The binder covered a patch of strands, loops and a short helical stretch on a GTP-binding protein from Cuniculiplasma, a surface that mixes exposed hydrophobic side chains with lysines and arginines.

Target: MISGRLMWKVSLVGDTESGKSSLISRIVFDSEAGSFINKGLLRKKVSFEDDGKNYHAELIFQEIDGFPDNEKLLAGSSAIIIVVDVTKKLNEGEVTKFIKNSQKKGLLILAANKVDRKYEAVTWKEDLEPMAKKFGLNLYMVSAKQPETVNNMVNGISRLLIGRINGKR

The starting design was a 72-residue helical minibinder: SVEELEELLEQAIELLEPLVEAFLEIVEEVIEHPGADDVKQKIKDAKQLLRWIVSMIEIILDIIEEIVEAKQ

In silico complex, binder last:
């Protein structure tokens, strides 16, 4: 029985400046400073527990600018994180179009980023929950400045991926 | 263990395959329809896929180094 040597490609999509690079940098380097990454793939070993078992996975992060029409850019993704900046007005039409085009490419996750900037927020959890529920997406409220929120998202995604492999969830 | 690393290597090679396939498909589409409105974007996408392919090969080589070190 496999106990956790898994490799998963995790793609992040979202507008420029939505904070995708900072989220990846928090995960991989435990630092929010990642805006100068060479746009290659970044590798992070993670360990987590699910249903009393311990797993180890290698996460391969891929940053994609915007919401690509070309599904080939998502090739091989196990999970796709849709990053939405809470300090900007949600372009619901664009995000919905991407969700519909990508539902079969992997596990879709909605990440509401920059929640540490609550006085600048114009998009709230209540605005995002209906979309997440409509399409069956898990929603995470995250900030690269709040490591626990990012760790919770990574652990949640990892458990969802294990569930899909084991035939649950 | 060496067995776990070899399984990880197999998975890494499996992740490389769709990147290469996607790259070749885009190149073929550009060749077949060079006057299409989206050719410039397709070339940009192909260049991005090439960067990811190179990066994935580097990951594969890192895993191979781990296997070689573990067998020593």
């Amino acid at each position: 029985m496999i106990s956790g040597r898994l490799m998963w490609k995790v793609s992040l999509v979202g507008d420029t400046e939505s904070g995708k690079s900072s989220l990846i940098s928090r995960i991989v380097f435990d630092s929010e400073a990642g805006s100068f990454i060479n746009k290659g793939l970044l590798r992070k070993k993670v360990s987590f527990e699910d249903d009393g078992k311990n797993y180890h996975a290698e996460l391969i992060f891929q940053e994609i600018d915007g919401f690509p029409d070309n599904e080939k850019l998502l090739a091989g993704s196990s999970a796709i994180i849709i990053v939405v900046d809470v300090t900007k007005k949600l372009n619901e039409g664009e995000v919905t179009k991407f969700i519909k085009n990508s539902q079969k490419k992997g596990l879709l996750i909605l990440a509401a980023n920059k929640v540490d900037r609550k006085y600048e927020a114009v998009t709230w959890k209540e605005d995002l929950e209906p979309m997440a529920k409509k399409f069956g997406l898990n929603l995470y409220m995250v900030s690269a400045k709040q490591p626990e929120t990012v760790n919770n998202m990574v652990n949640g995604i990892s458990r969802l991926l294990i569930g899909r492999i084991n035939g649950k969830r | 263990s060496v067995e776990e690393l070899e399984e990880l290597l197999e998975q890494a090679i499996e992740l490389l395959e769709p990147l290469v396939e996607a790259f070749l498909e885009i190149v073929e589409e550009v060749i077949e329809h060079p006057g299409a409105d989206d050719v410039k974007q397709k070339i940009k996408d192909a260049k991005q896929l090439l960067r990811w392919i190179v990066s994935m090969i580097e990951i594969i080589l890192d895993i191979i180094e781990e296997i070689v070190e573990a067998k020593q």

Its first helix ran from target M7, on a strand, past A75 and G76 to K72. Its second lay across target L73, L41, I60 and R43. The structures and every gain or loss of binding described here were computed, not measured.

## Round 1: positions 5 and 56

The edits were L5→Y + M56→W. L5, in the first helix, grazed target R5, while M56, in the second, rested on target L41. This binder was predicted to stick less well than the running best, still the starting design.

Y5 remained peripheral. W56 spread across target M7, K9, L41 and I60, but binder W52 and S55 lost target G40. The large ring may have displaced its neighbours.

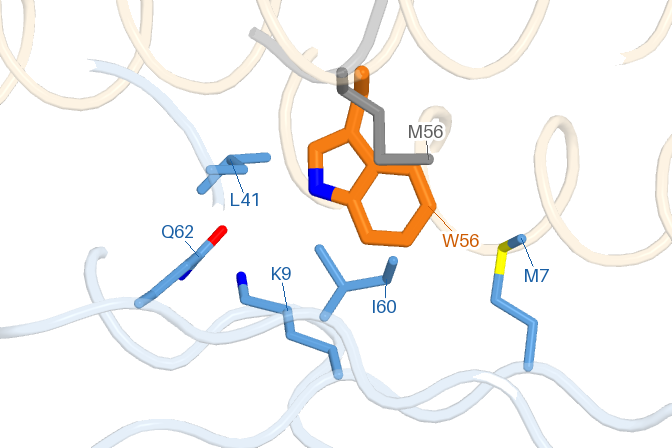
M56→W near target M7, K9, L41 and I60, with the old side chain gray, the new one orange and target residues blue. Throughout, dashed lines are the polar contacts of just the one model drawn; the text goes by what most predictions agree on, which may be fewer bonds.

## Round 2: positions 12 and 63

Next came A12→F + I63→T. A12 sat against target M7, and I63 brushed target M7 and R43. The prediction classed this mutant as strongly affinity-reducing.

F12 found no partner beyond M7, T63 made no lasting contact, and binder Q11 lost target L6. The ring may have been too bulky, although the loss of isoleucine could also have mattered.

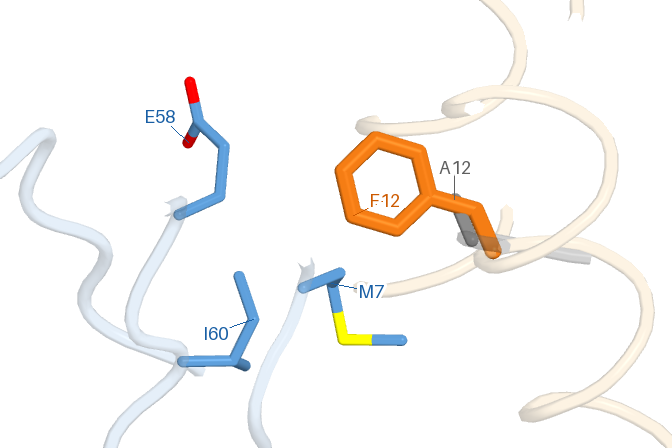
A12→F beside target M7, E58 and I60.

## Round 3: positions 4 and 19

E4→Q + L19→P altered two first-helix residues with only glancing contacts, E4 with target R5 and L19 with target K9, Q62 and A75. Under these edits, modelled binding was worse.

Q4 lost touch with the target, and P19 settled on A75. Proline lacks the amide hydrogen a helix needs, so distortion might explain why binder L8 and Q11 also lost contacts.

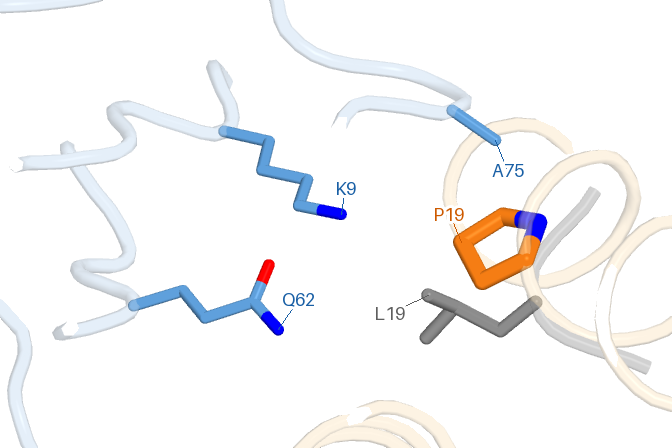
L19→P with target K9, Q62 and A75.

## Round 4: positions 8 and 26

In L8→W + I26→M, the leucine had lain against target M7 and E58, and the isoleucine against target K72. Predicted engagement of the target waned.

W8 added target R5 and M26 kept K72, but the second helix lost binder S55's hydrogen bond to target L41 and binder E66's salt bridge to target R43. Extra bulk may have shifted the binder.

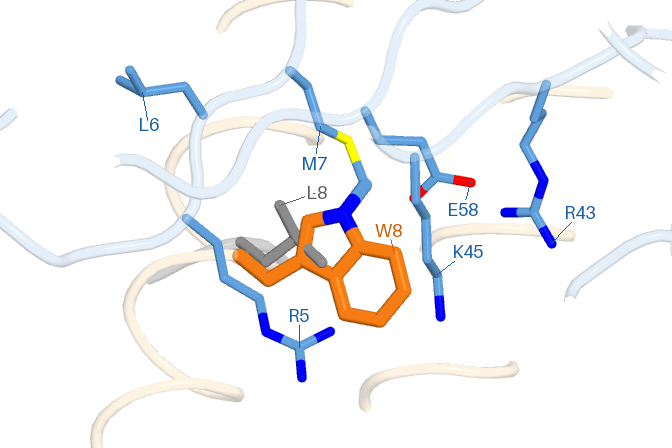
L8→W among target R5, M7 and E58.

## Round 5: positions 12 and 52

This round combined A12→G + W52→Y. A12 touched target M7. W52, central to the interface, hydrogen-bonded to the backbone of target K39 and contacted G40, L41, Q62, I64 and L73. The variant seemed, in the model, to bind more strongly, and became the running best.

G12 only skimmed M7. Y52 lay against target K9, L41, I60 and Q62 and hydrogen-bonded to the I60 backbone, while binder Q48 reached the target E63 backbone. Smaller residues may have let the helices seat better, though neither edit was tested alone.

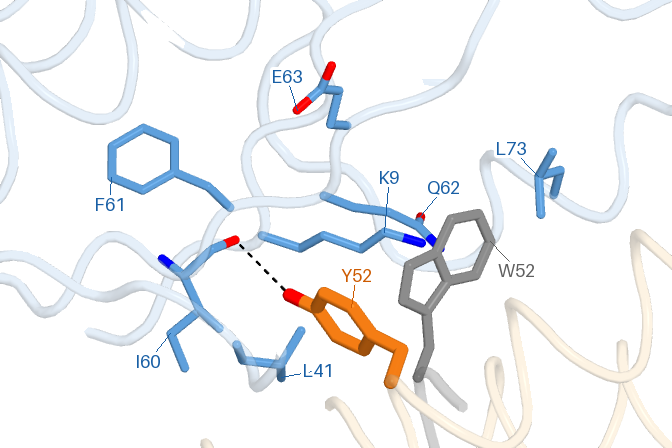
W52→Y with target K9, L41, I60 and Q62.

## Round 6: positions 45 and 51

D45→M + R51→Q changed the second helix, where D45 hydrogen-bonded to target N70 and touched L73, and R51 had no regular partner. With these edits, engagement was expected to be impaired.

M45 kept L73 but gave up the hydrogen bond, a plausible cost. Q51 merely brushed target K39 and G40.

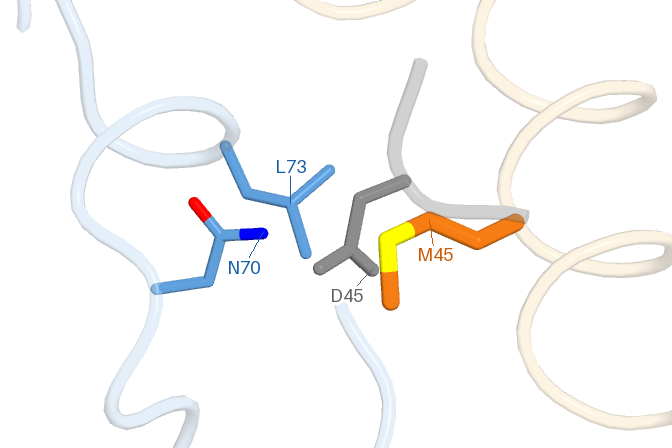
D45→M beside target N70 and L73.

## Round 7: positions 26 and 59

I26→V + I59→G shortened residues that leaned on target K72 and on target R43 and I60, respectively. This binder was predicted to stick far less well than the running best.

V26 still reached K72, but G59 only grazed target L41, and binder Y52 lost its backbone hydrogen bond. Glycine probably left a hydrophobic gap and may have loosened the helix.

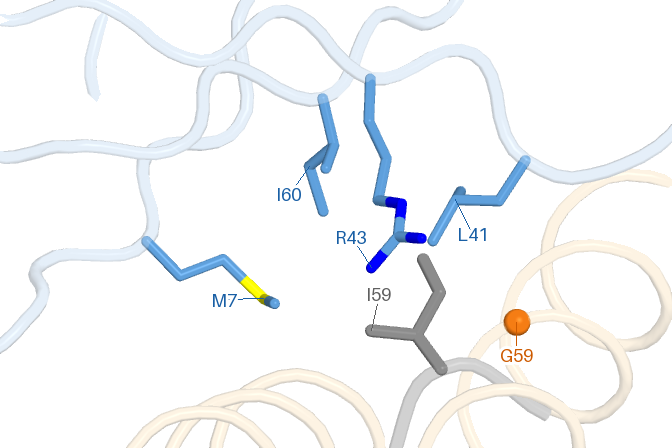
I59→G facing target L41, R43 and I60.

## Round 8: positions 14 and 18

E14→R + P18→D came next, both in the first helix. E14 had no stable target contact, and P18 by now only brushed target A75 and G76. The mutant was computed to be affinity-enhancing, and both edits were carried forward.

R14 stayed clear of the target, D18 settled against G76, and binder Y52 now hydrogen-bonded to the target E63 backbone. Removing a mid-helix proline may have helped, as might pairing opposite charges one turn apart.

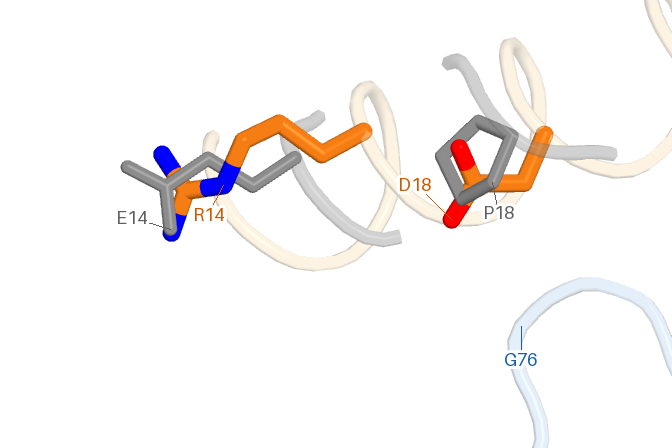
P18→D and E14→R, with target G76.

## Round 9: positions 22 and 62

The edits were A22→I + D62→E. A22 sat against target K72, and D62 was barely in reach of target R43. Under this pair, predicted binding was much worse.

E62 formed a salt bridge with R43 and I22 kept K72, but binder L15 and D18 lost target G76, and binder E25 no longer lay against K72. The larger residue at 22 may have propped the first helix away.

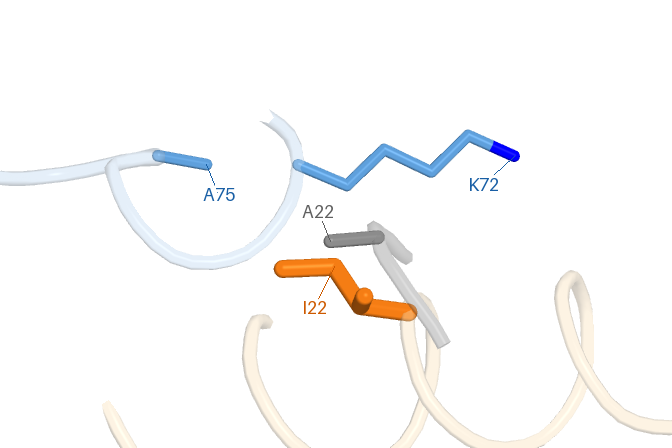
A22→I near target K72 and A75.

## Round 10: positions 22 and 66

A22→Y + E66→T replaced the same alanine on target K72, along with a glutamate salt-bridged to target R43. Modelled engagement fell sharply.

Y22 contacted target N70, K72 and L73 and hydrogen-bonded to N70, while binder D45 lost its own bond there. T66 had no steady contact, although binder D62 took over R43. Crowding at 22 again seemed plausible.

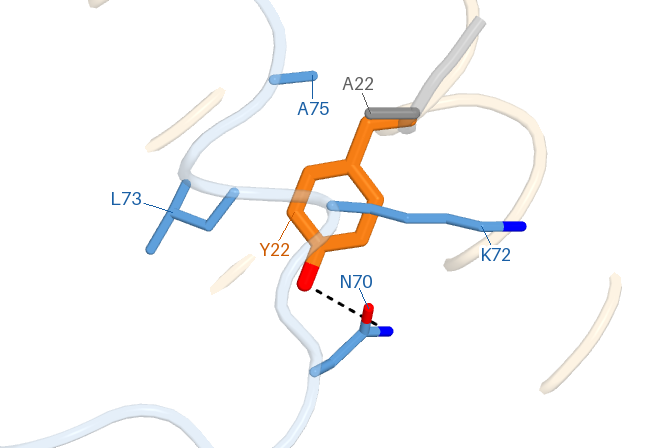
A22→Y with target N70, K72 and L73.

## Round 11: positions 15 and 59

L15→V + I59→V trimmed a residue in each helix, L15 lying on target K9 and G76, and I59 on target R43 and I60. The variant appeared, by prediction, to bind far less strongly than the running best.

V15 scarcely reached its partners and V59 lost I60. Valine was probably too short at one or both sites.

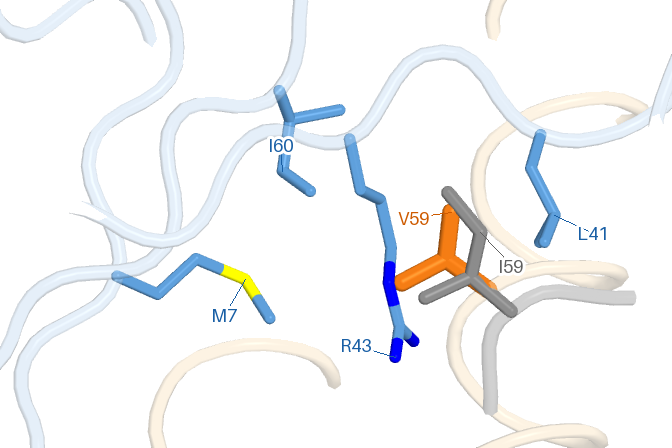
I59→V facing target L41, R43 and I60.

## Round 12: positions 26 and 52

In I26→R + Y52→K, the isoleucine had touched target K72, and the tyrosine had covered target G40, L41 and Q62 while bonding to the E63 backbone. With these edits, engagement was expected to be severely impaired.

K52 kept those contacts and added a hydrogen bond to Q62, whereas R26 left K72. New positive charges probably suited this lysine-bearing surface poorly, and the aromatic ring may have been missed.

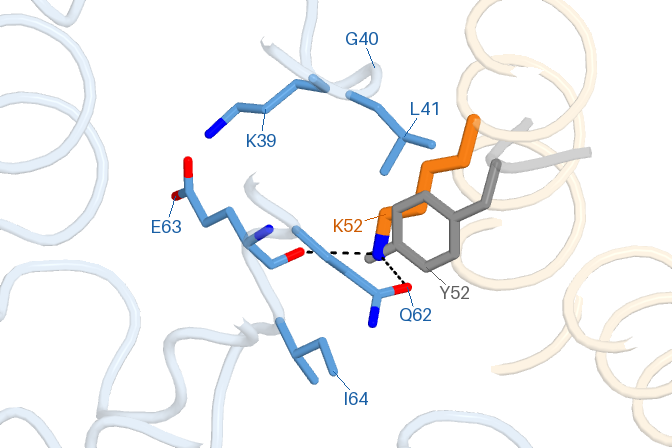
Y52→K with target G40, L41, Q62 and E63.

## Round 13: positions 7 and 26

E7→D + I26→L were conservative edits in the first helix, where E7 grazed target G4 and I26 rested on target K72. This binder was predicted to stick better, and became the running best.

D7 brushed target R5 and L26 kept K72. The contacts offered little explanation, though leucine generally suits a helix better than isoleucine.

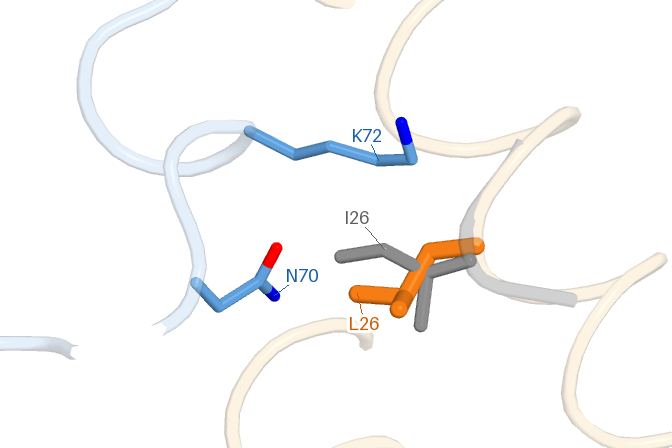
I26→L beside target N70 and K72.

## Round 14: positions 8 and 12

This round paired L8→I + G12→W. L8 lay on target R5, M7 and E58, and G12 just skimmed M7. The computed verdict was a large reduction in affinity.

I8 retained only R5. W12 reached target M7, L41 and I60, but binder Q11 no longer lay against target L6 and M7. Like phenylalanine earlier, the ring may have wedged the helix off the strand.

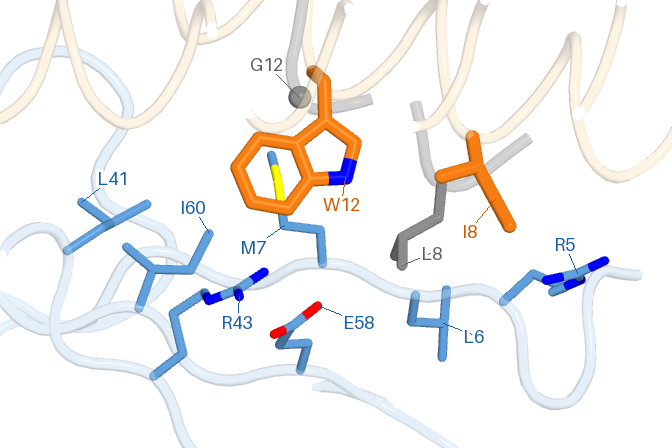
L8→I and G12→W around target R5, M7, L41, E58 and I60.

## Round 15: positions 22 and 45

A22→Y + D45→I altered the alanine on target K72 and the aspartate that touched target L73 and hydrogen-bonded to N70. Under these edits, modelled binding was far worse.

Y22 again bonded to N70, I45 hardly reached L73, and binder L26 lost K72. The tyrosine's extra contacts apparently did not offset crowding or the missing aspartate.

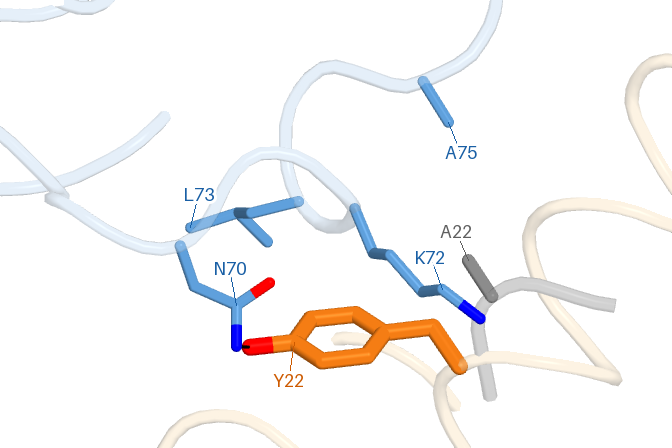
A22→Y among target N70, K72, L73 and A75.

## Round 16: positions 8 and 15

L8→P + L15→K replaced the leucines on target R5, M7 and E58 and on target K9 and G76. Predicted engagement dropped steeply.

The model could not place this variant reliably, so its contacts were unknown. Proline may have disrupted the helix, and the new lysine may have repelled target K9.

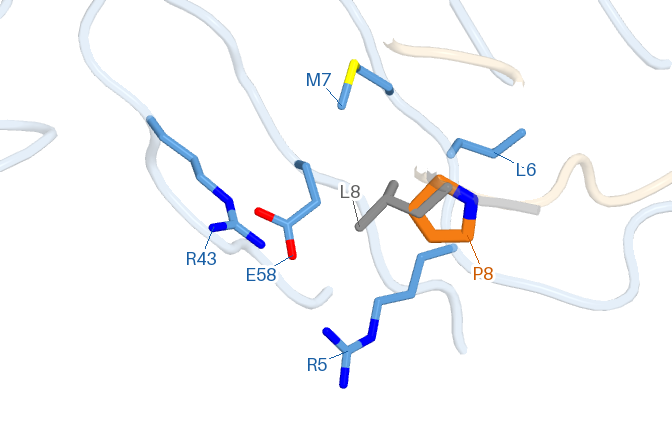
L8→P laid onto the earlier design's pose, with target R5, M7 and E58.

## What the target wants

The best design came from round 13 and carried E7→D + A12→G + E14→R + P18→D + I26→L + W52→Y. It had a confidently modelled interface and was predicted to bind far better than the start.

Final sequence: SVEELEDLLEQGIRLLEDLVEAFLELVEEVIEHPGADDVKQKIKDAKQLLRYIVSMIEIILDIIEEIVEAKQ

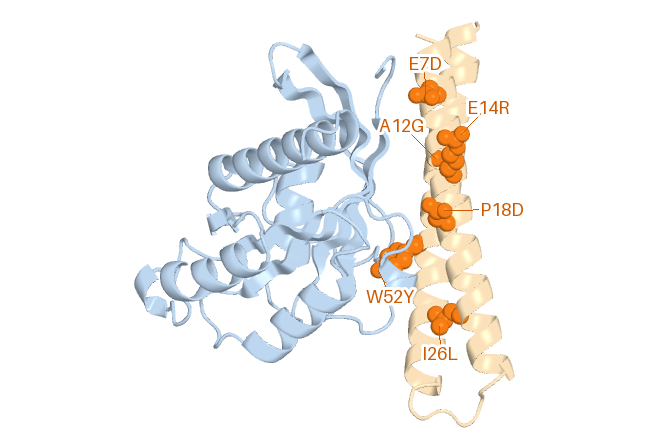
The final complex, with the target pale blue, the binder pale orange and side chains that differ from the start as orange spheres.

Because edits came in pairs, individual preferences remain inferences. The predictions favor medium-sized hydrophobic residues along the target's strands: binder L8 and M56 on target M7, L15 on target K9 and G76, and I59 on target R43 and I60. They favor tyrosine at binder 52, over target L41 and Q62, and leucine at 26, against the stem of target K72.

The favored design also kept its polar anchors. Binder Q11, Q48 and S55 hydrogen-bonded to target backbone, D45 bonded to target N70, E25 and E29 paired with target K72, and E66 with target R43.

The predictions favor keeping binder positions 12 and 22 small. They weigh against prolines within the first helix, shortening 15 or 59, hydrophobic replacements at 45, and positive charge at 15, 26 or 52. Large aromatics at 8, 12, 22 or 56 often added contacts, yet every variant carrying one was predicted to bind worse.